Target, a bacterial CRISPR type III-associated protein domain-containing protein: MAKAKLTFEFLGYWHMGSGAGEGANLDAIVIKTKAGLPFIPGRTVKGIVRESVFSMEELGISGEESGEKLAAEGTTDKLFGKGSPDNSRFDTTFGELMFTSATLGYYMERWAGEPDNEEKRELLYQQVASTKIDNRGLADDKSLRRIEVTVPLKLTAYAESRSEGSDWISVLKAAAPLIRHIGSHRHRGLGRVLVNVEEVS

Starting nanobody, numbered sequentially rather than by an antibody scheme: QVQLQESGGGLVQPGGSLRLSCAASGSVSSILMMGWYRQVPGKERELVATIRILGQTKFADSARGRFTISRGNAKNTVYLQMNNLKPEDTAVYYCWSVTLYVGLDDTWGQGTQVTVSS

Every structure described here, and the effect of every mutation, was computed rather than measured.

## Round 1: positions 103 and 104

The binder was modified through p.Gly103Thr and p.Leu104Phe, both in CDR3, and its predicted affinity held about steady. Phe104 kept the leucine's contacts with target Trp111, Lys120 and Leu124 and added Met108, which Thr103 only grazed. Elsewhere, binder Arg52 gained hydrogen bonds to the target backbone, while binder Gln56 lost its hold on target Tyr13. Gains and losses may have cancelled, and the starting sequence remained the working design.

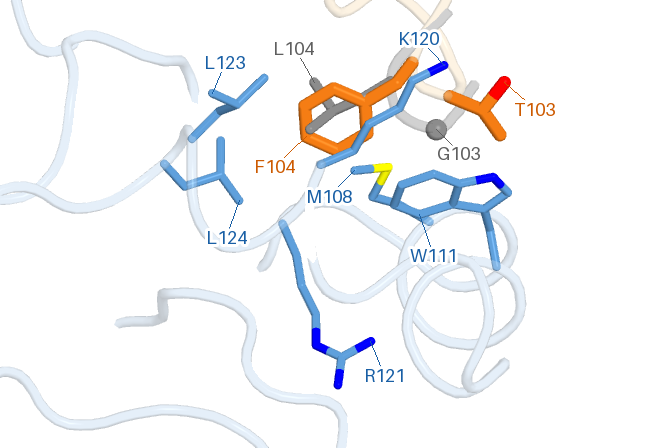
Mutations p.Gly103Thr and p.Leu104Phe near target Met108, Trp111 and Lys120, with old side chains gray, new ones orange and target residues blue. Throughout, dashed lines are the polar contacts of just the one model drawn; the text follows the consensus of the predictions, so the two can differ.

## Round 2: position 53

The CDR2 mutation p.Ile53Pro was flagged as probably binding more tightly, and it entered the working design. The isoleucine had rested against target Pro152, whereas the proline merely brushed target Tyr13. Its neighbours Arg52 and Leu54, however, both gained packing against target Gln126, and binder Leu32 reached target Leu123, although some other contacts lapsed. Proline restricts the backbone, so it may have helped by positioning the loop.

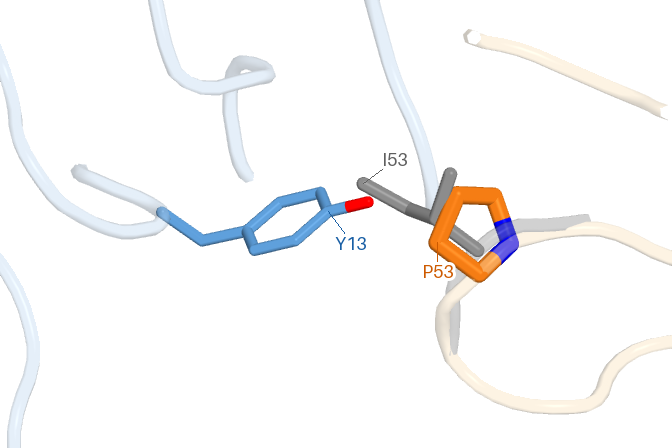
Mutation p.Ile53Pro beside target Tyr13, with the old binder laid onto the new pose.

## Round 3: positions 54 and 98

When p.Leu54Arg and p.Val98Leu were made, predicted recognition of the target deteriorated sharply, and both were discarded. Leu54 had lain against target Tyr13 and Gln126, and CDR3 residue Val98 against target Leu123. The variant could not be placed reliably, so there were no new contacts to explain the loss. Added charge at 54 or added bulk at 98 could have been responsible.

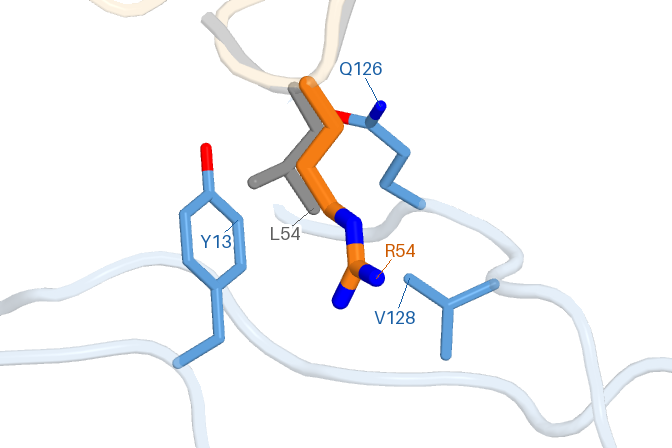
Mutation p.Leu54Arg near target Tyr13, Gln126 and Val128, with the variant laid onto the earlier pose.

## Round 4: positions 54, 100, 103 and 104

Were p.Leu54Tyr, p.Leu100Asn, p.Gly103Thr and p.Leu104Tyr adopted, the target was expected to be held far more weakly, so none was kept. The binder shifted, and Tyr54 added a backbone hydrogen bond with target Gln126 and packing against Val128. But Asn100 lost the leucine's contacts with target Leu124 and Leu153, Thr103 made no lasting contact, and Tyr104 retained only target Lys120. The loss of nonpolar packing by CDR3 probably outweighed the gains in CDR2.

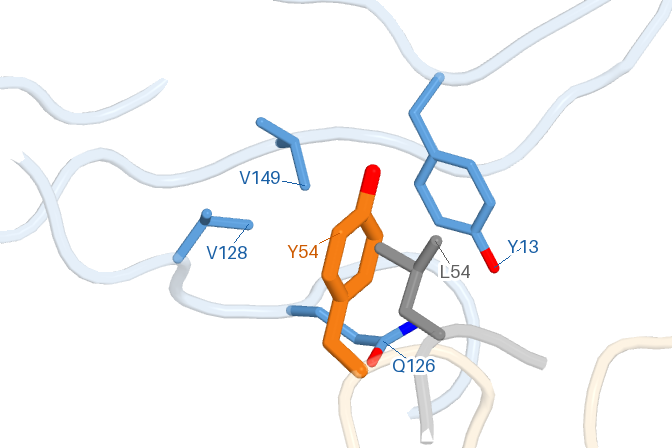
Mutation p.Leu54Tyr among target Tyr13, Gln126 and Val128.

## Round 5: positions 32 and 100

With p.Leu32Val in CDR1 and p.Leu100Lys in CDR3, predicted affinity fell, and the pair was dropped. The shorter Val32 still met target Val151 but no longer reached Leu123. Lys100 stayed against target Leu124, trading its packing on Leu153 for a hydrogen bond to the backbone of Pro152. Either mutation could have been costly, since each gave up a hydrophobic contact.

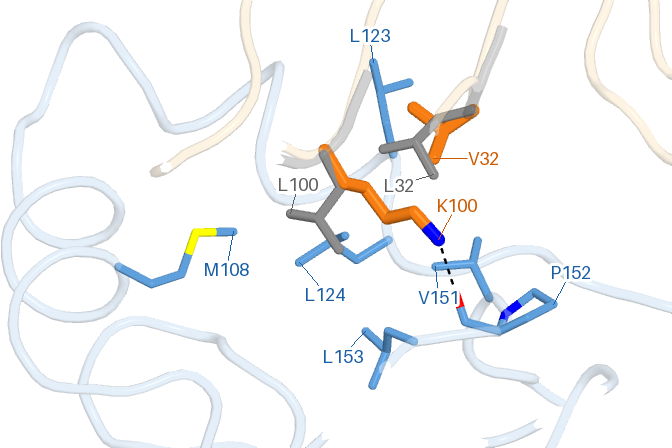
Mutations p.Leu32Val and p.Leu100Lys near target Leu123, Leu124, Val151, Pro152 and Leu153.

## Round 6: positions 52, 54, 103 and 104

The binder was altered through p.Arg52Asp, p.Leu54Phe, p.Gly103Lys and p.Leu104Pro, and its computed affinity dropped steeply. No dependable binding geometry emerged, and the set was rejected. Arg52 had hydrogen-bonded to the backbone of target Leu123 and Tyr125, a role the short, acidic aspartate is poorly equipped to fill. Proline might also have distorted CDR3, but the four effects could not be separated.

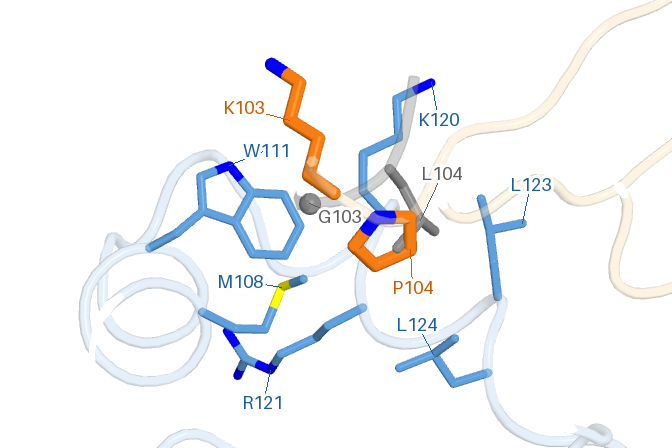
Mutations p.Gly103Lys and p.Leu104Pro, with target Met108, Trp111, Lys120 and Leu123.

## Round 7: position 104

On its own, p.Leu104Ser was flagged as probably binding more loosely, and leucine stayed. It had nestled against target Trp111, Leu123 and Lys120, whereas serine only skimmed Lys120. Binder Leu100 picked up Trp111 but let go of target Leu153. This helical patch of the target appeared to need a sizeable nonpolar side chain at 104.

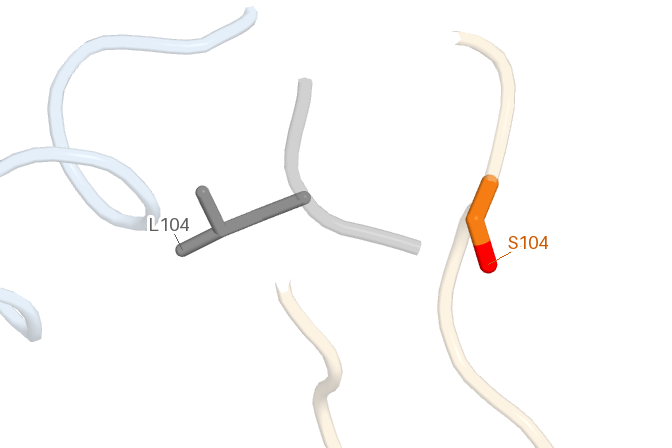
Mutation p.Leu104Ser, with the old binder laid onto the new pose.

## Round 8: position 52

Once p.Arg52Thr was made, modelled recognition deteriorated severely, leaving no trustworthy pose, so arginine was retained. Besides its two hydrogen bonds to the target backbone, it had packed against target Leu123 and Gln126. Threonine has neither that reach nor the guanidinium group's several hydrogen-bond donors. Because this mutation came alone, it gave the clearest evidence that Arg52 served as an anchor.

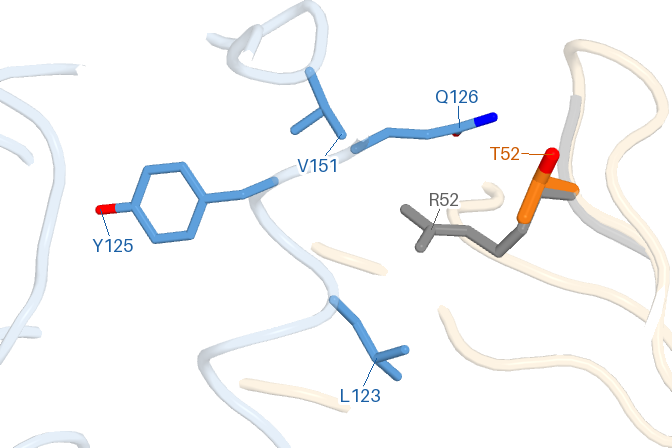
Mutation p.Arg52Thr near target Leu123, Tyr125 and Gln126, with the variant laid onto the earlier pose.

## Round 9: position 54

Had p.Leu54Ile been adopted, the predicted hold on the target would have been weaker. Isoleucine kept target Tyr13 but lost Gln126, and binder Leu32 and Met33 both came away from target Leu123. Isoleucine is as large as leucine but branches closer to the backbone, which suggested that shape mattered here as well as hydrophobicity.

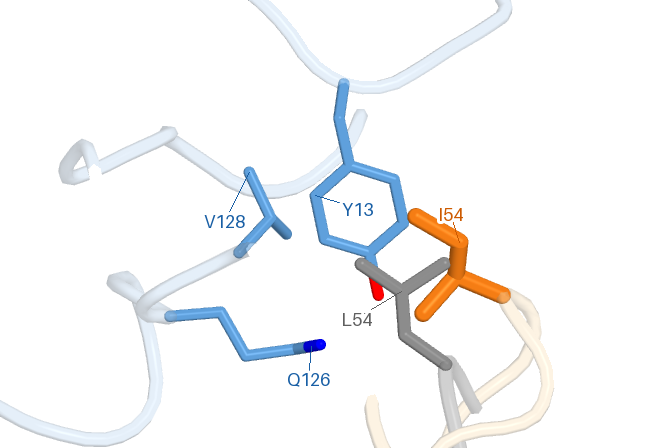
Mutation p.Leu54Ile beside target Tyr13, Gln126 and Val128.

## Round 10: positions 54 and 103

With p.Leu54Phe and p.Gly103Lys, computed affinity declined, and the working design stood. Phe54 lay against target Tyr13 and Pro152 in place of Tyr13 and Gln126. Lys103 gained packing on target Trp111, but binder Leu32 and Leu104 lost target Leu123. Both mutations had appeared in round 6, so the steeper fall there probably involved Asp52, Pro104 or both.

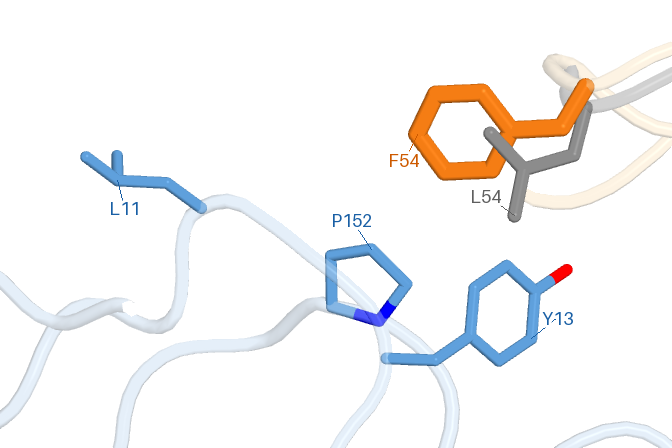
Mutation p.Leu54Phe near target Tyr13 and Pro152, with the old binder laid onto the new pose.

## Round 11: positions 52, 54, 100 and 103

The binder was changed through p.Arg52Lys, p.Leu54Ser, p.Leu100Phe and p.Gly103Ala, and its predicted affinity plunged. None was carried forward. Lysine preserved the charge at 52 but may have been unable to reproduce arginine's bonds to target Leu123 and Tyr125. With four mutations and an uncertain placement, that explanation remained tentative.

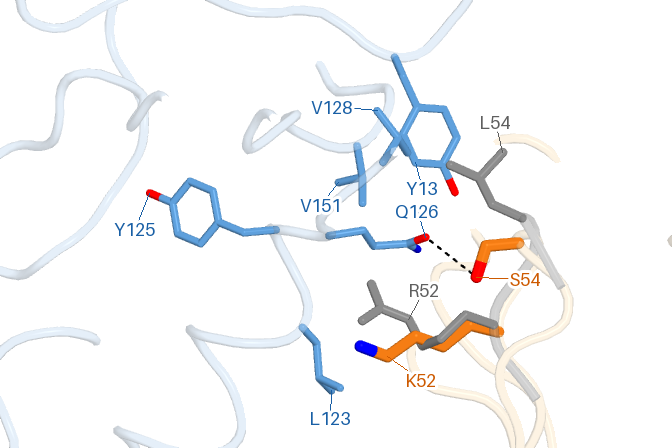
Mutations p.Arg52Lys and p.Leu54Ser, with target Tyr13, Leu123, Tyr125 and Gln126.

## Round 12: positions 54 and 103

The pair p.Leu54Ser and p.Gly103Ser was flagged as likely to loosen binding and was set aside. Ser54 still touched target Tyr13 but fell short of Gln126, while Ser103 settled against target Trp111. As in round 10, a gain at 103 apparently could not offset the contacts lost at 54 and elsewhere.

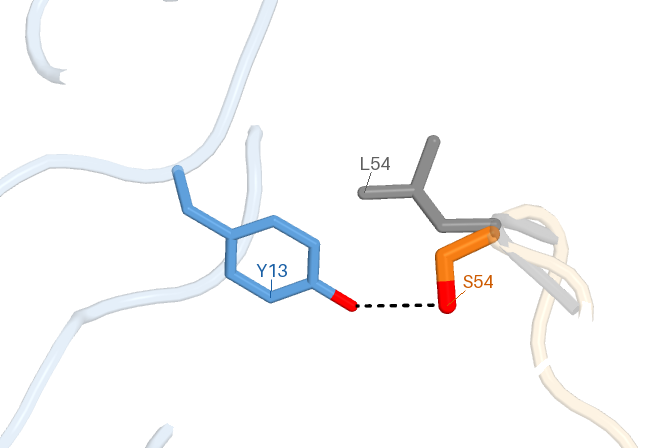
Mutation p.Leu54Ser beside target Tyr13, with the old binder laid onto the new pose.

## Round 13: positions 103 and 104

When p.Gly103Glu and p.Leu104His were introduced, predicted recognition worsened, and neither was kept. Neither new residue made stable contact with the target, so the packing of Leu104 against target Trp111, Lys120 and Leu123 went unreplaced. Polar groups are costly to strip of water, which may have kept them off this largely nonpolar surface.

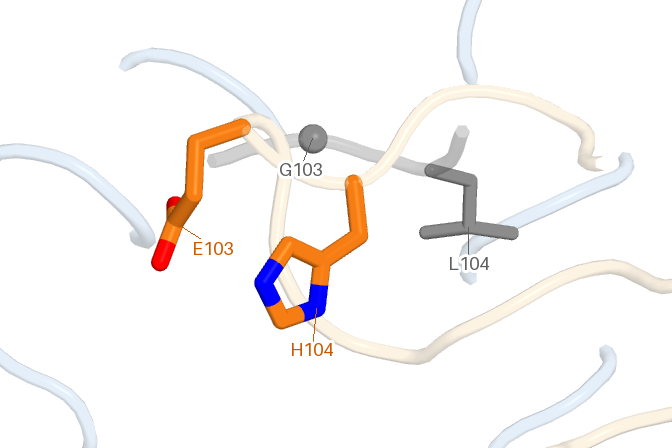
Mutations p.Gly103Glu and p.Leu104His, with the old binder laid onto the new pose.

## Round 14: position 54

If p.Leu54Met were adopted, the target was expected to be held less firmly, so leucine again stayed. Methionine kept target Tyr13 and lost Gln126, while binder Met33 and Leu104 lost target Leu123. Even a flexible hydrophobic side chain of similar size seemed unable to match leucine's fit.

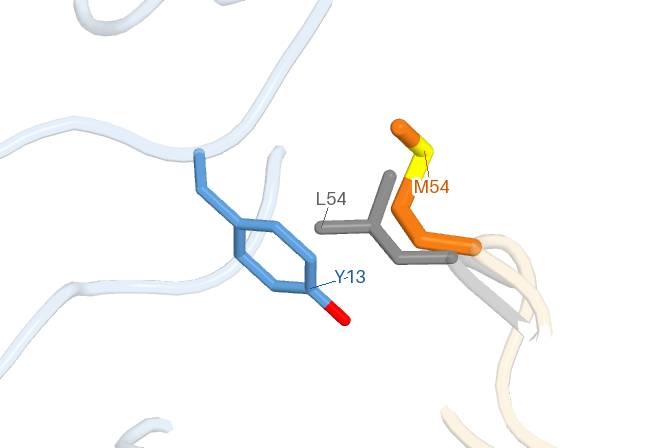
Mutation p.Leu54Met beside target Tyr13, with the old binder laid onto the new pose.

## Round 15: position 53

With p.Pro53Phe, modelled affinity went down, and proline was retained. Phenylalanine packed against target Pro152, as the original isoleucine had, but binder Leu54 lost target Gln126, and binder Leu32 and Arg52 lost their packing on target Leu123. This partial reversal of round 2 supported the idea that proline helped by arranging its neighbours.

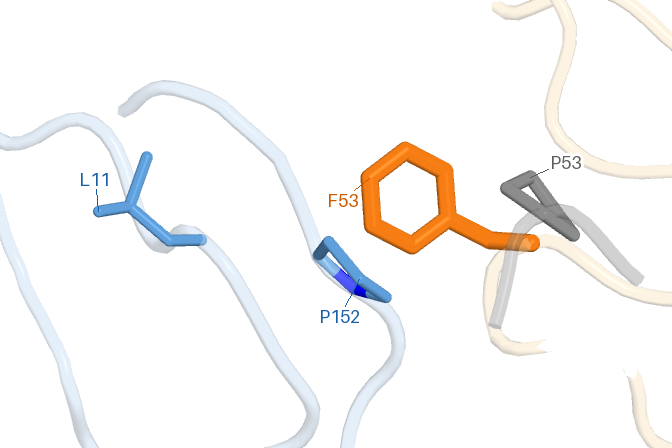
Mutation p.Pro53Phe near target Leu11 and Pro152, with the old binder laid onto the new pose.

## Round 16: positions 103 and 104

The binder was modified through p.Gly103Leu and p.Leu104Ile, and its predicted affinity rose. Both joined the working design. Glycine had only skirted target Met108 and Trp111, whereas Leu103 packed against both. Ile104 kept target Trp111 and Lys120 and exchanged Leu123 for Leu124. Two aliphatic side chains probably covered this patch more fully than one, though neither mutation was tested alone.

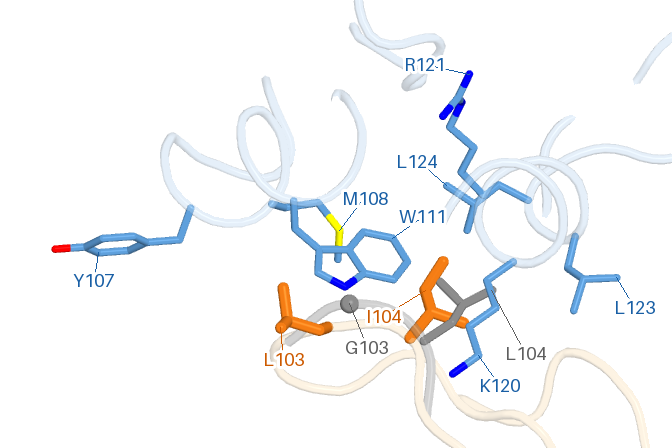
Mutations p.Gly103Leu and p.Leu104Ile among target Met108, Trp111, Lys120 and Leu124.

## Round 17: positions 33, 98, 101 and 102

Together, p.Met33Ala in CDR1 and p.Val98Ser, p.Tyr101Gly and p.Val102Glu in CDR3 were flagged as probably tightening binding, and all were kept. Ala33 and Ser98 only brushed target Leu123, against which their predecessors had packed. Gly101 and Glu102 lay at the fringe of target Met108, and binder Leu100 regained target Leu124. Smaller side chains may have let the loops settle, but the contacts did not clearly explain the gain.

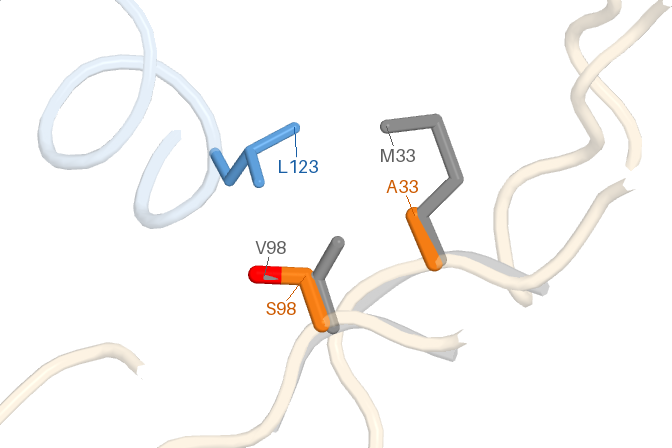
Mutations p.Met33Ala and p.Val98Ser beside target Leu123.

## What the predictions favored

The best design combined the mutations of rounds 2, 16 and 17, and was predicted to bind far better than the start, with a confidently modelled interface.

Final sequence: QVQLQESGGGLVQPGGSLRLSCAASGSVSSILAMGWYRQVPGKERELVATIRPLGQTKFADSARGRFTISRGNAKNTVYLQMNNLKPEDTAVYYCWSSTLGELIDDTWGQGTQVTVSS

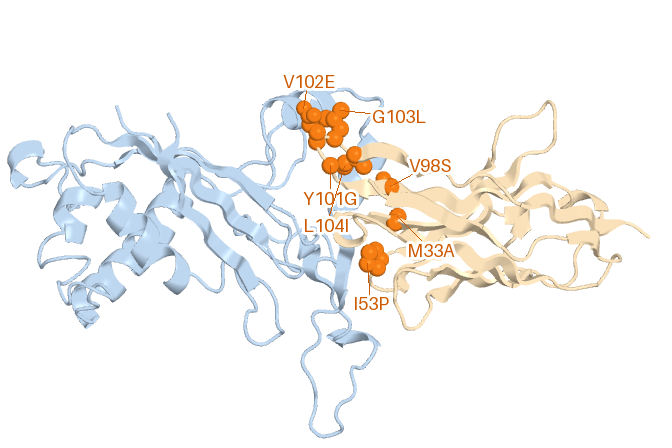
The whole final complex, with the target pale blue, the binder pale orange and side chains that differ from the start as orange spheres.

In CDR2, the predictions favored arginine at 52 to bond with the backbone of target Leu123, proline at 53, and leucine at 54 against target Tyr13 and Gln126. They also favored aliphatic side chains on the target's nonpolar surface: binder Leu32 on Leu123, Leu124 and Val151; binder Leu100 on Leu124 and Leu153; and binder Leu103 and Ile104 around Trp111. Binder Gln56 bonded to the backbone of target Gln127, and binder Asp106 formed a salt bridge with target Lys120, though neither was varied.

The predictions argued against replacing Arg52 or Leu54, even with similar residues, and against polar side chains at 100 or 104, although much of that evidence came from combined mutations.